The target is a bacterial YjzC family protein: MPIGARYKTGEKSPANAYYKWVEYTDGTKTPLPTNEEMKIHLETDETFPPINSCDKGAIWEMTSYE

Our starting binder is a nanobody of 124 residues: QVQLVESGGSLVQPGGSLRLSCAASGRLISYYYVGWFRQAPGKEREFVAAIRIFRGRTNYADSAKGRFTLSRDNTKNTVYLQMNSLKPDDTAVYYCAAKTPFSKTLSEEEFNYWGQGTQVTVSS

Computed backbone of the complex, before any changes:
């Protein structure tokens, strides 16, 4: 099921959807992203970003379709 | 972190043209909205234009439509604001700003990263 699916920085979004940050690609959860960075909206084929505040790759989980 | 550096502000005559540049650091610009706001003396800062870097969708304030054109150069992580047919009312400090793609809302409080501003003065 696509809701609950996880994607990492550099992969392409499969849908117009909302995602939440789960952890960094290195397996850590620190430092916490800023509140503005905890959730994102991406369009189909848009690239998953890193967390900008610490420049670390991120794991994103789909929470809902747009 | 995203760093934004504006350039291109200057004194111009009415009817003239200017191009403002906003250079963004690193690869992160490709995930962001980048926009321009301006603030004239004694006025609130107002939205001018913004672009979602992915596919280049643009939005313009009514005051900018038809006169200003926003564009990007993804190879340089730079966004440009081409301003034509400038009027004295366009006199302001112009700020480049960027936001994460959390929402499609382009209100000022949604923008997390701001440049220092560049002065545009339109007068004879």
């Amino acid at each position: 099921m696509p809701i609950g699916a996880r994607y990492k920085t550099g992969e392409k979004s499969p849908a117009n959807a909302y995602y939440k940050w789960v952890e960094y690609t290195d397996g850590t959860k620190t430092p916490l992203p800023t509140n503005e960075e905890m959730k994102i909206h991406l369009e189909t084929d848009e690239t998953f970003p890193p967390i900008n505040s610490c420049d670390k790759g991120a794991i994103w989980e789909m929470t809902s379709y747009e | 972190q995203v760093q934004l550096v504006e350039s291109g502000g200057s004194l111009v005559q009415p009817g003239g043209s200017l191009r403002l540049s906003c250079a963004a650091s690193g690869r992160l610009i490709s995930y962001y909205y980048v926009g321009w706001f301006r603030q004239a003396p004694g006025k609130e800062r107002e939205f001018v234009a913004a672009i979602r870097i992915f596919r280049g969708r643009t939005n313009y304030a009514d005051s900018a439509k038809g006169r200003f054109t926003l564009s990007r150069d993804n190879t340089k992580n730079t966004v440009y604001l081409q301003m034509n047919s400038l009027k004295p009312d366009d006199t302001a400090v112009y700020y480049c700003a960027a936001k994460t793609p959390f929402s499609k809302t382009l209100s000022e409080e949604e923008f997390n990263y701001w440049g220092q501003g560049t002065q545009v003065t339109v007068s004879s």

The site runs from the target's helical E36, along strands carrying I40, H41, E46 and T47, to loop residues including E43, P49, N52, D55 and E66. Numbering is sequential along each chain, rather than by an antibody scheme. All structures and binding changes here are computed, not measured.

## Variant 1

We begin with F54S in CDR2 and F102K in CDR3. F54 lies against the target's E43, D45 and E46, and F102 against its K39. This variant is predicted to be a better binder than the start.

S54 now hydrogen-bonds to target E46, and K102 forms a salt bridge with target E36, although binder R52 loses a hydrogen bond to H41. Polar side chains probably suit these acidic patches better than phenyl rings. We keep both mutations.

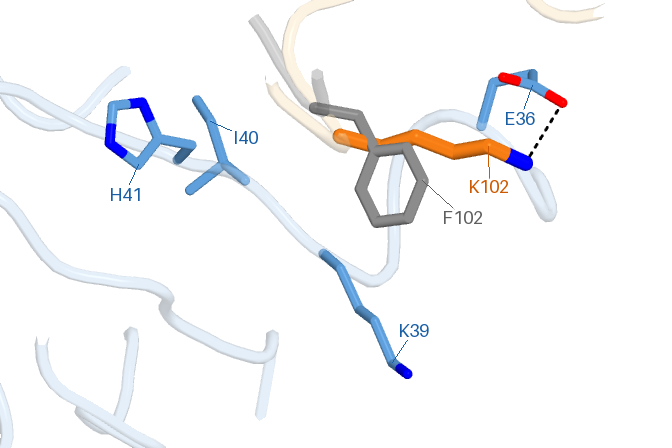
F102K beside target E36 and K39, with the old side chain gray, the new one orange and target residues blue. Throughout, dashed lines are the polar contacts of just the one model drawn; the text goes by what most predictions agree on, which may be fewer bonds.

## Variant 2

Next come R57N and P101N. R57 pairs with target E43, while P101 rests on target I40 and shares a backbone hydrogen bond with H41. The prediction flags this pair as far looser than the best design so far.

No reliable pose emerges. Losing a charge pair and a nonpolar contact could both hurt, so we drop these mutations.

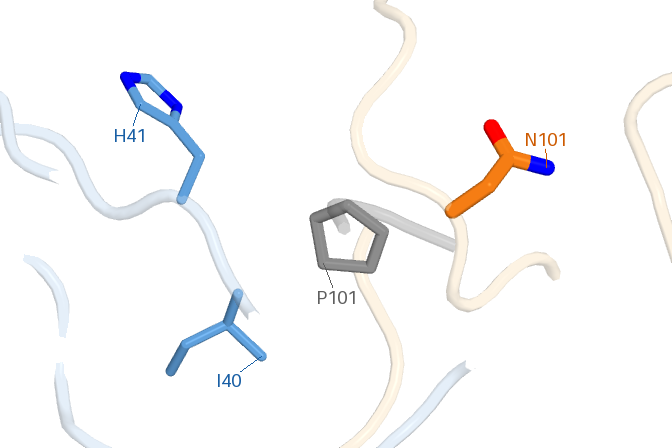
P101N beside target I40 and H41.

## Variant 3

Now consider R27L and S54V. R27, in CDR1, hydrogen-bonds to target N52 and pairs with D55; S54 bonds to target E46. With these mutations, the binder is expected to grip worse than variant 1.

Its placement is uncertain, but neither hydrocarbon side chain could supply those polar bonds.

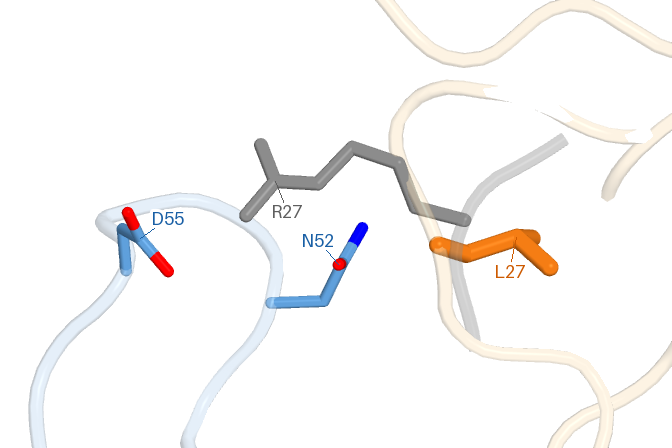
R27L beside target N52 and D55.

## Variant 4

Here we try R52S and K104H. R52 bonds to the target's H41 backbone and pairs with E46; K104 touches target H41 and pairs with E66. My reading of the prediction is that binding weakens greatly.

There is no trustworthy structure, but shorter, largely neutral side chains would probably forfeit both salt bridges.

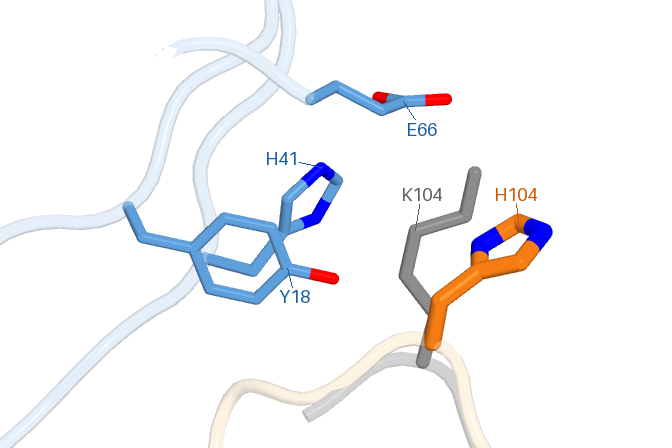
K104H laid onto the earlier pose, with target Y18, H41 and E66.

## Variant 5

R55I comes with K104D. R55 pairs with target E43, touches E46 and bonds to the T44 backbone, while K104 holds target E66. This binder is predicted to underperform variant 1, still the best design so far.

How it docks is unclear. Isoleucine cannot replace arginine's polar bonds, and aspartate may repel target E66.

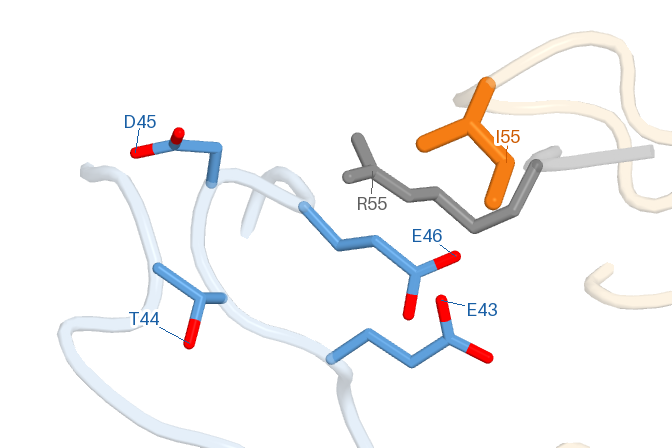
R55I beside target E43, T44 and E46.

## Variant 6

Now take L28T and R55H. L28 has no lasting contact, and R55 engages target E43, T44 and E46. Introducing these mutations is predicted to raise binding greatly.

T28 makes a backbone hydrogen bond with target N52, which also gains a bond from binder Y32. H55 sits against target E43 and hydrogen-bonds to it. The gain could come from firmer CDR1 anchoring, histidine's compact fit, or both. We carry both forward.

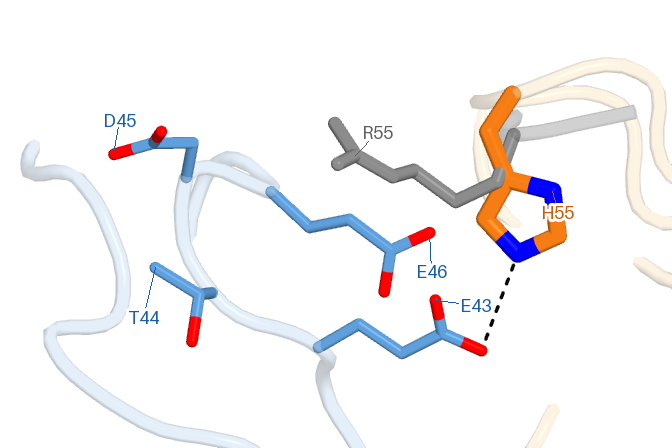
R55H beside target E43, T44 and E46.

## Variant 7

T28L restores the original leucine, alongside P101L. T28 has its backbone bond with target N52, and P101 contacts target I40 and H41. The variant is modelled as a better binder than the best design so far.

L28 now nestles against target P50 and N52, while L101 preserves proline's contacts. Binder R52 gains bonds to target H41 and E43, though Y32 and T100 lose bonds to target N52 and the E36 backbone, respectively. Perhaps releasing proline's rigid ring lets the loops settle differently. Both mutations stay.

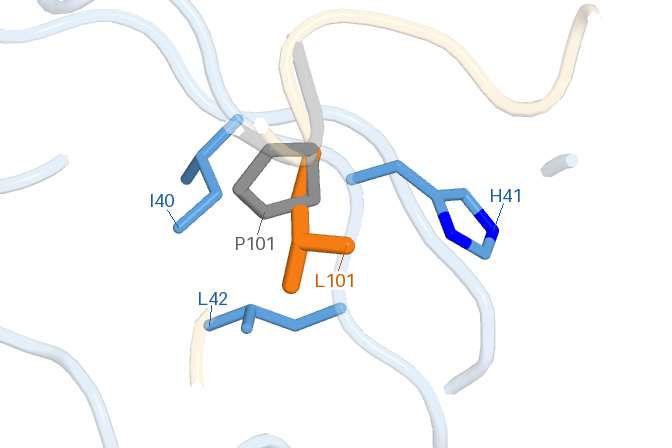
P101L beside target I40, H41 and L42.

## Variant 8

R27M and Y31K both alter CDR1. R27 holds target N52 and D55; Y31 lies against target T47 and P49 and bonds to the T47 backbone. This pair comes out as far looser than variant 7 in the prediction.

Without a dependable pose, I can only infer that the arginine's charge, the tyrosine's ring, or both are missed.

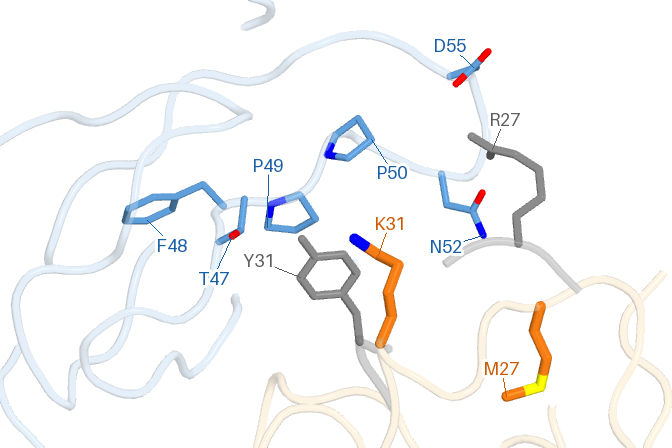
Y31K and R27M laid onto the earlier pose, with target T47, P49, N52 and D55.

## Variant 9

Next are H55R and K104R. H55 bonds to target E43, and K104 contacts target H41 and E66. With two arginines, the binder's predicted grip is about the same.

R55 pairs with target E43 and E46 and bonds to the T44 backbone. R104 retains lysine's contacts and adds a hydrogen bond to target Y18. These extra contacts don't explain the tie, which also cautions against crediting histidine alone for variant 6. We stay with variant 7.

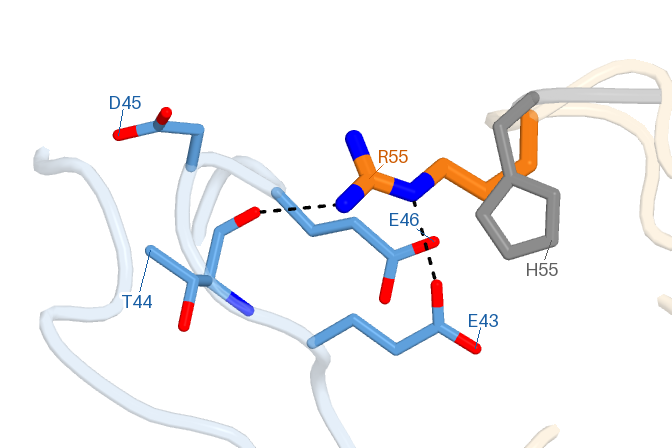
H55R beside target E43, T44 and E46.

## Variant 10

Y31I is paired with K104H. Y31 covers target T47 and P49, and K104 reaches target H41 and E66. I expect from the calculation that this weakens binding sharply.

No clear pose results. Isoleucine lacks tyrosine's hydroxyl, and histidine, unlike arginine, probably cannot sustain the salt bridge.

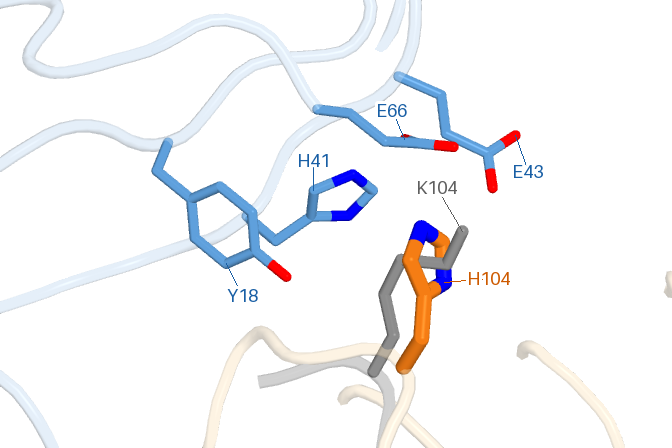
K104H laid onto the earlier pose, with target H41, E43 and E66.

## Variant 11

Consider R27K and H55Y. R27 bonds to both the side chain and backbone of target N52 and pairs with D55; H55 bonds to target E43. This binder is predicted to fall far short of the best design so far.

Its geometry is unresolved. Lysine keeps the charge but may not reproduce arginine's branching hydrogen bonds, and tyrosine may crowd position 55.

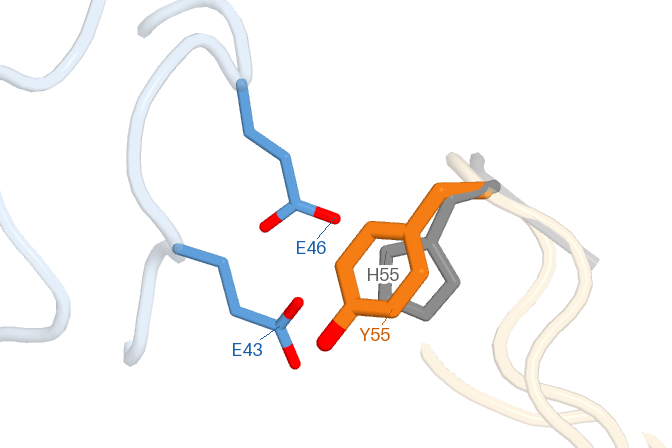
H55Y laid onto the earlier pose, with target E43 and E46.

## Variant 12

Now we make Y31R and S103N. Y31 leans on target T47 and P49, whereas S103 only grazes target Y18. Introducing them is expected to lower binding substantially.

The docking is uncertain. I suspect the lost ring, since aromatic faces fit well against proline, but S103N may contribute.

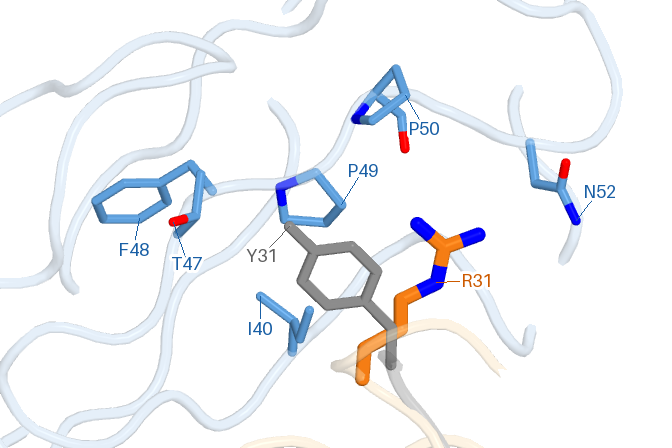
Y31R laid onto the earlier pose, with target T47, F48 and P49.

## Variant 13

S54F brings back phenylalanine, together with L101N. S54 bonds to target E46, and L101 meets target I40 and H41. This variant is predicted to be a much worse binder than variant 7.

No convincing complex appears. The starting design accommodates F54, while both variants with N101 fare badly, so a polar amide beside target I40 is a plausible cause, though never tested alone.

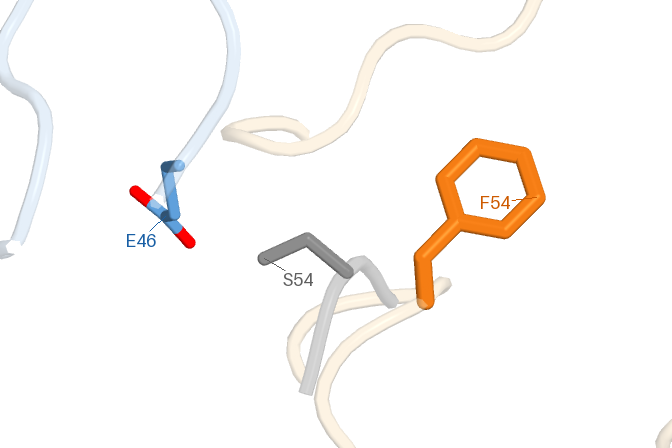
S54F laid onto the earlier pose, with target E46.

## Variant 14

R52P and S54L both sit in CDR2. R52 links target H41, E43 and E46, and S54 also bonds to that E46. The calculation flags this combination as probably far looser.

We have no firm pose, but both side chains give up their polar groups, and proline may also distort the backbone.

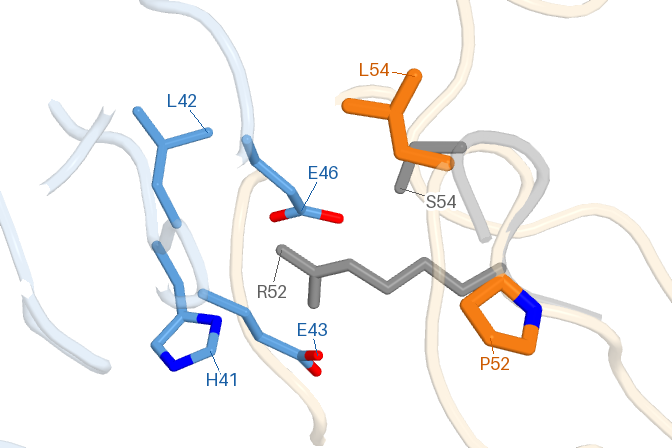
R52P and S54L laid onto the earlier pose, with target H41, E43 and E46.

## Variant 15

In CDR3, we try L101F and K104N. L101 rests on target I40, and K104 pairs with target E66; both contact H41. With these mutations, the modelled grip is much worse.

The arrangement remains uncertain. Phenylalanine may be too bulky here, and neutral asparagine cannot form a salt bridge.

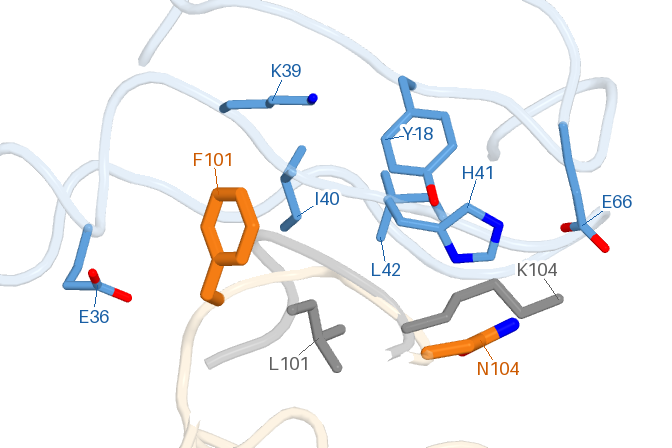
K104N and L101F laid onto the earlier pose, with target I40, H41 and E66.

## Variant 16

Y31E and L101Q replace the ring on target T47 and P49 and the leucine on target I40. Going by the prediction, my guess is that they weaken binding greatly.

No pose can be trusted, but both put polar groups where nonpolar contacts were, and glutamate adds negative charge near an acidic site.

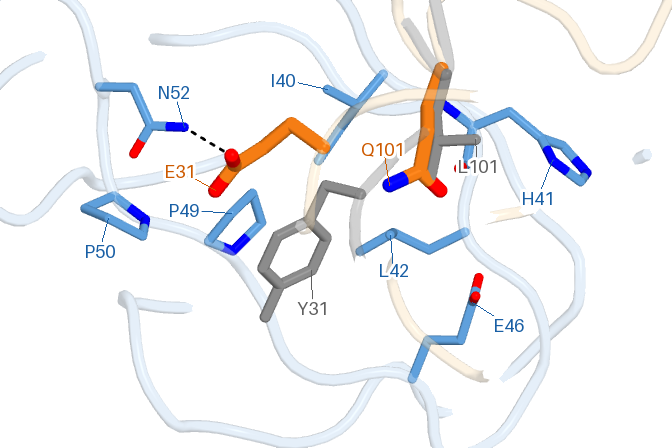
Y31E and L101Q beside target I40, H41, E46 and P49.

## Variant 17

Here the mutations are R57I and T100Y. R57 pairs with target E43, and T100 touches and hydrogen-bonds to target E36. This binder is predicted to trail the best design so far by a wide margin.

I57 makes no stable contact. Y100 spreads over target E36, E37 and I40, and binder Y113 gains a bond to E36. However, R52 and K102 lose their salt bridges to target E43 and E36, respectively. The added contacts apparently cannot repay the lost charge pairs.

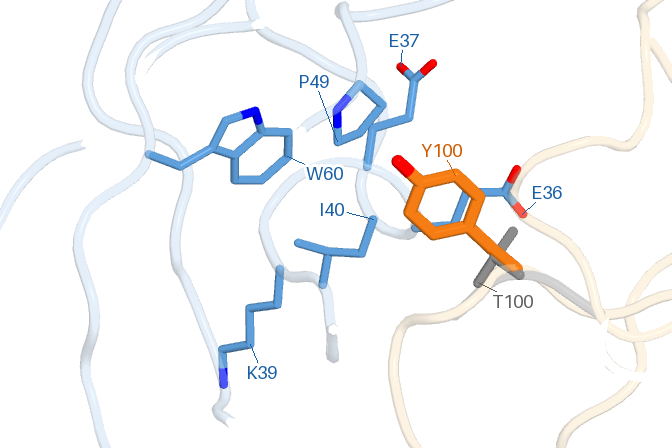
T100Y beside target E36, E37 and I40.

## What this target wants

The best design overall is variant 7, carrying F54S, R55H, P101L and F102K. Its interface is confidently modelled, and it is predicted to bind far better than the start.

Its sequence is: QVQLVESGGSLVQPGGSLRLSCAASGRLISYYYVGWFRQAPGKEREFVAAIRISHGRTNYADSAKGRFTLSRDNTKNTVYLQMNSLKPDDTAVYYCAAKTLKSKTLSEEEFNYWGQGTQVTVSS

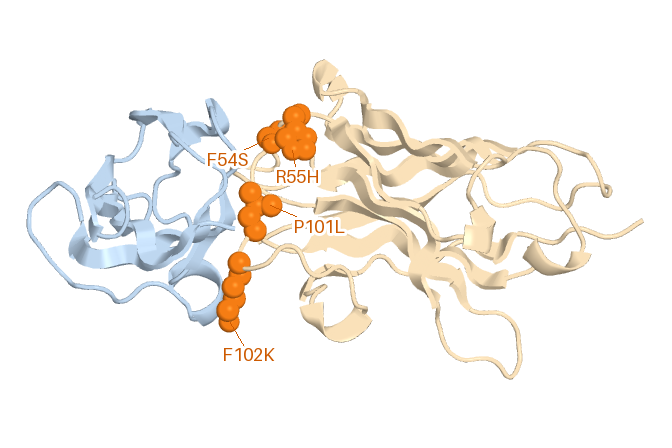
The final complex, with the target pale blue, the binder pale orange and side chains that differ from the start as orange spheres.

Because mutations come in pairs, preferences at single positions remain inferences. The predictions favor positive side chains facing the target's acids: binder R27 at D55, R52 at E43 and E46, R57 at E43, K102 at E36, and K104 at E66. Arginines at 55 and 104 together do about as well as histidine and lysine. Small hydroxyl groups, S54 and T100, appear to suit target E46 and E36.

The predictions also favor well-fitted nonpolar contacts: L28 on target P50, Y31 on target T47 and P49, and L101 on target I40, with its backbone bonded to H41. They argue against removing or reversing the positive charges, replacing R27 or Y31, putting an amide or a phenyl ring at 101, and adding bulk at the expense of salt bridges.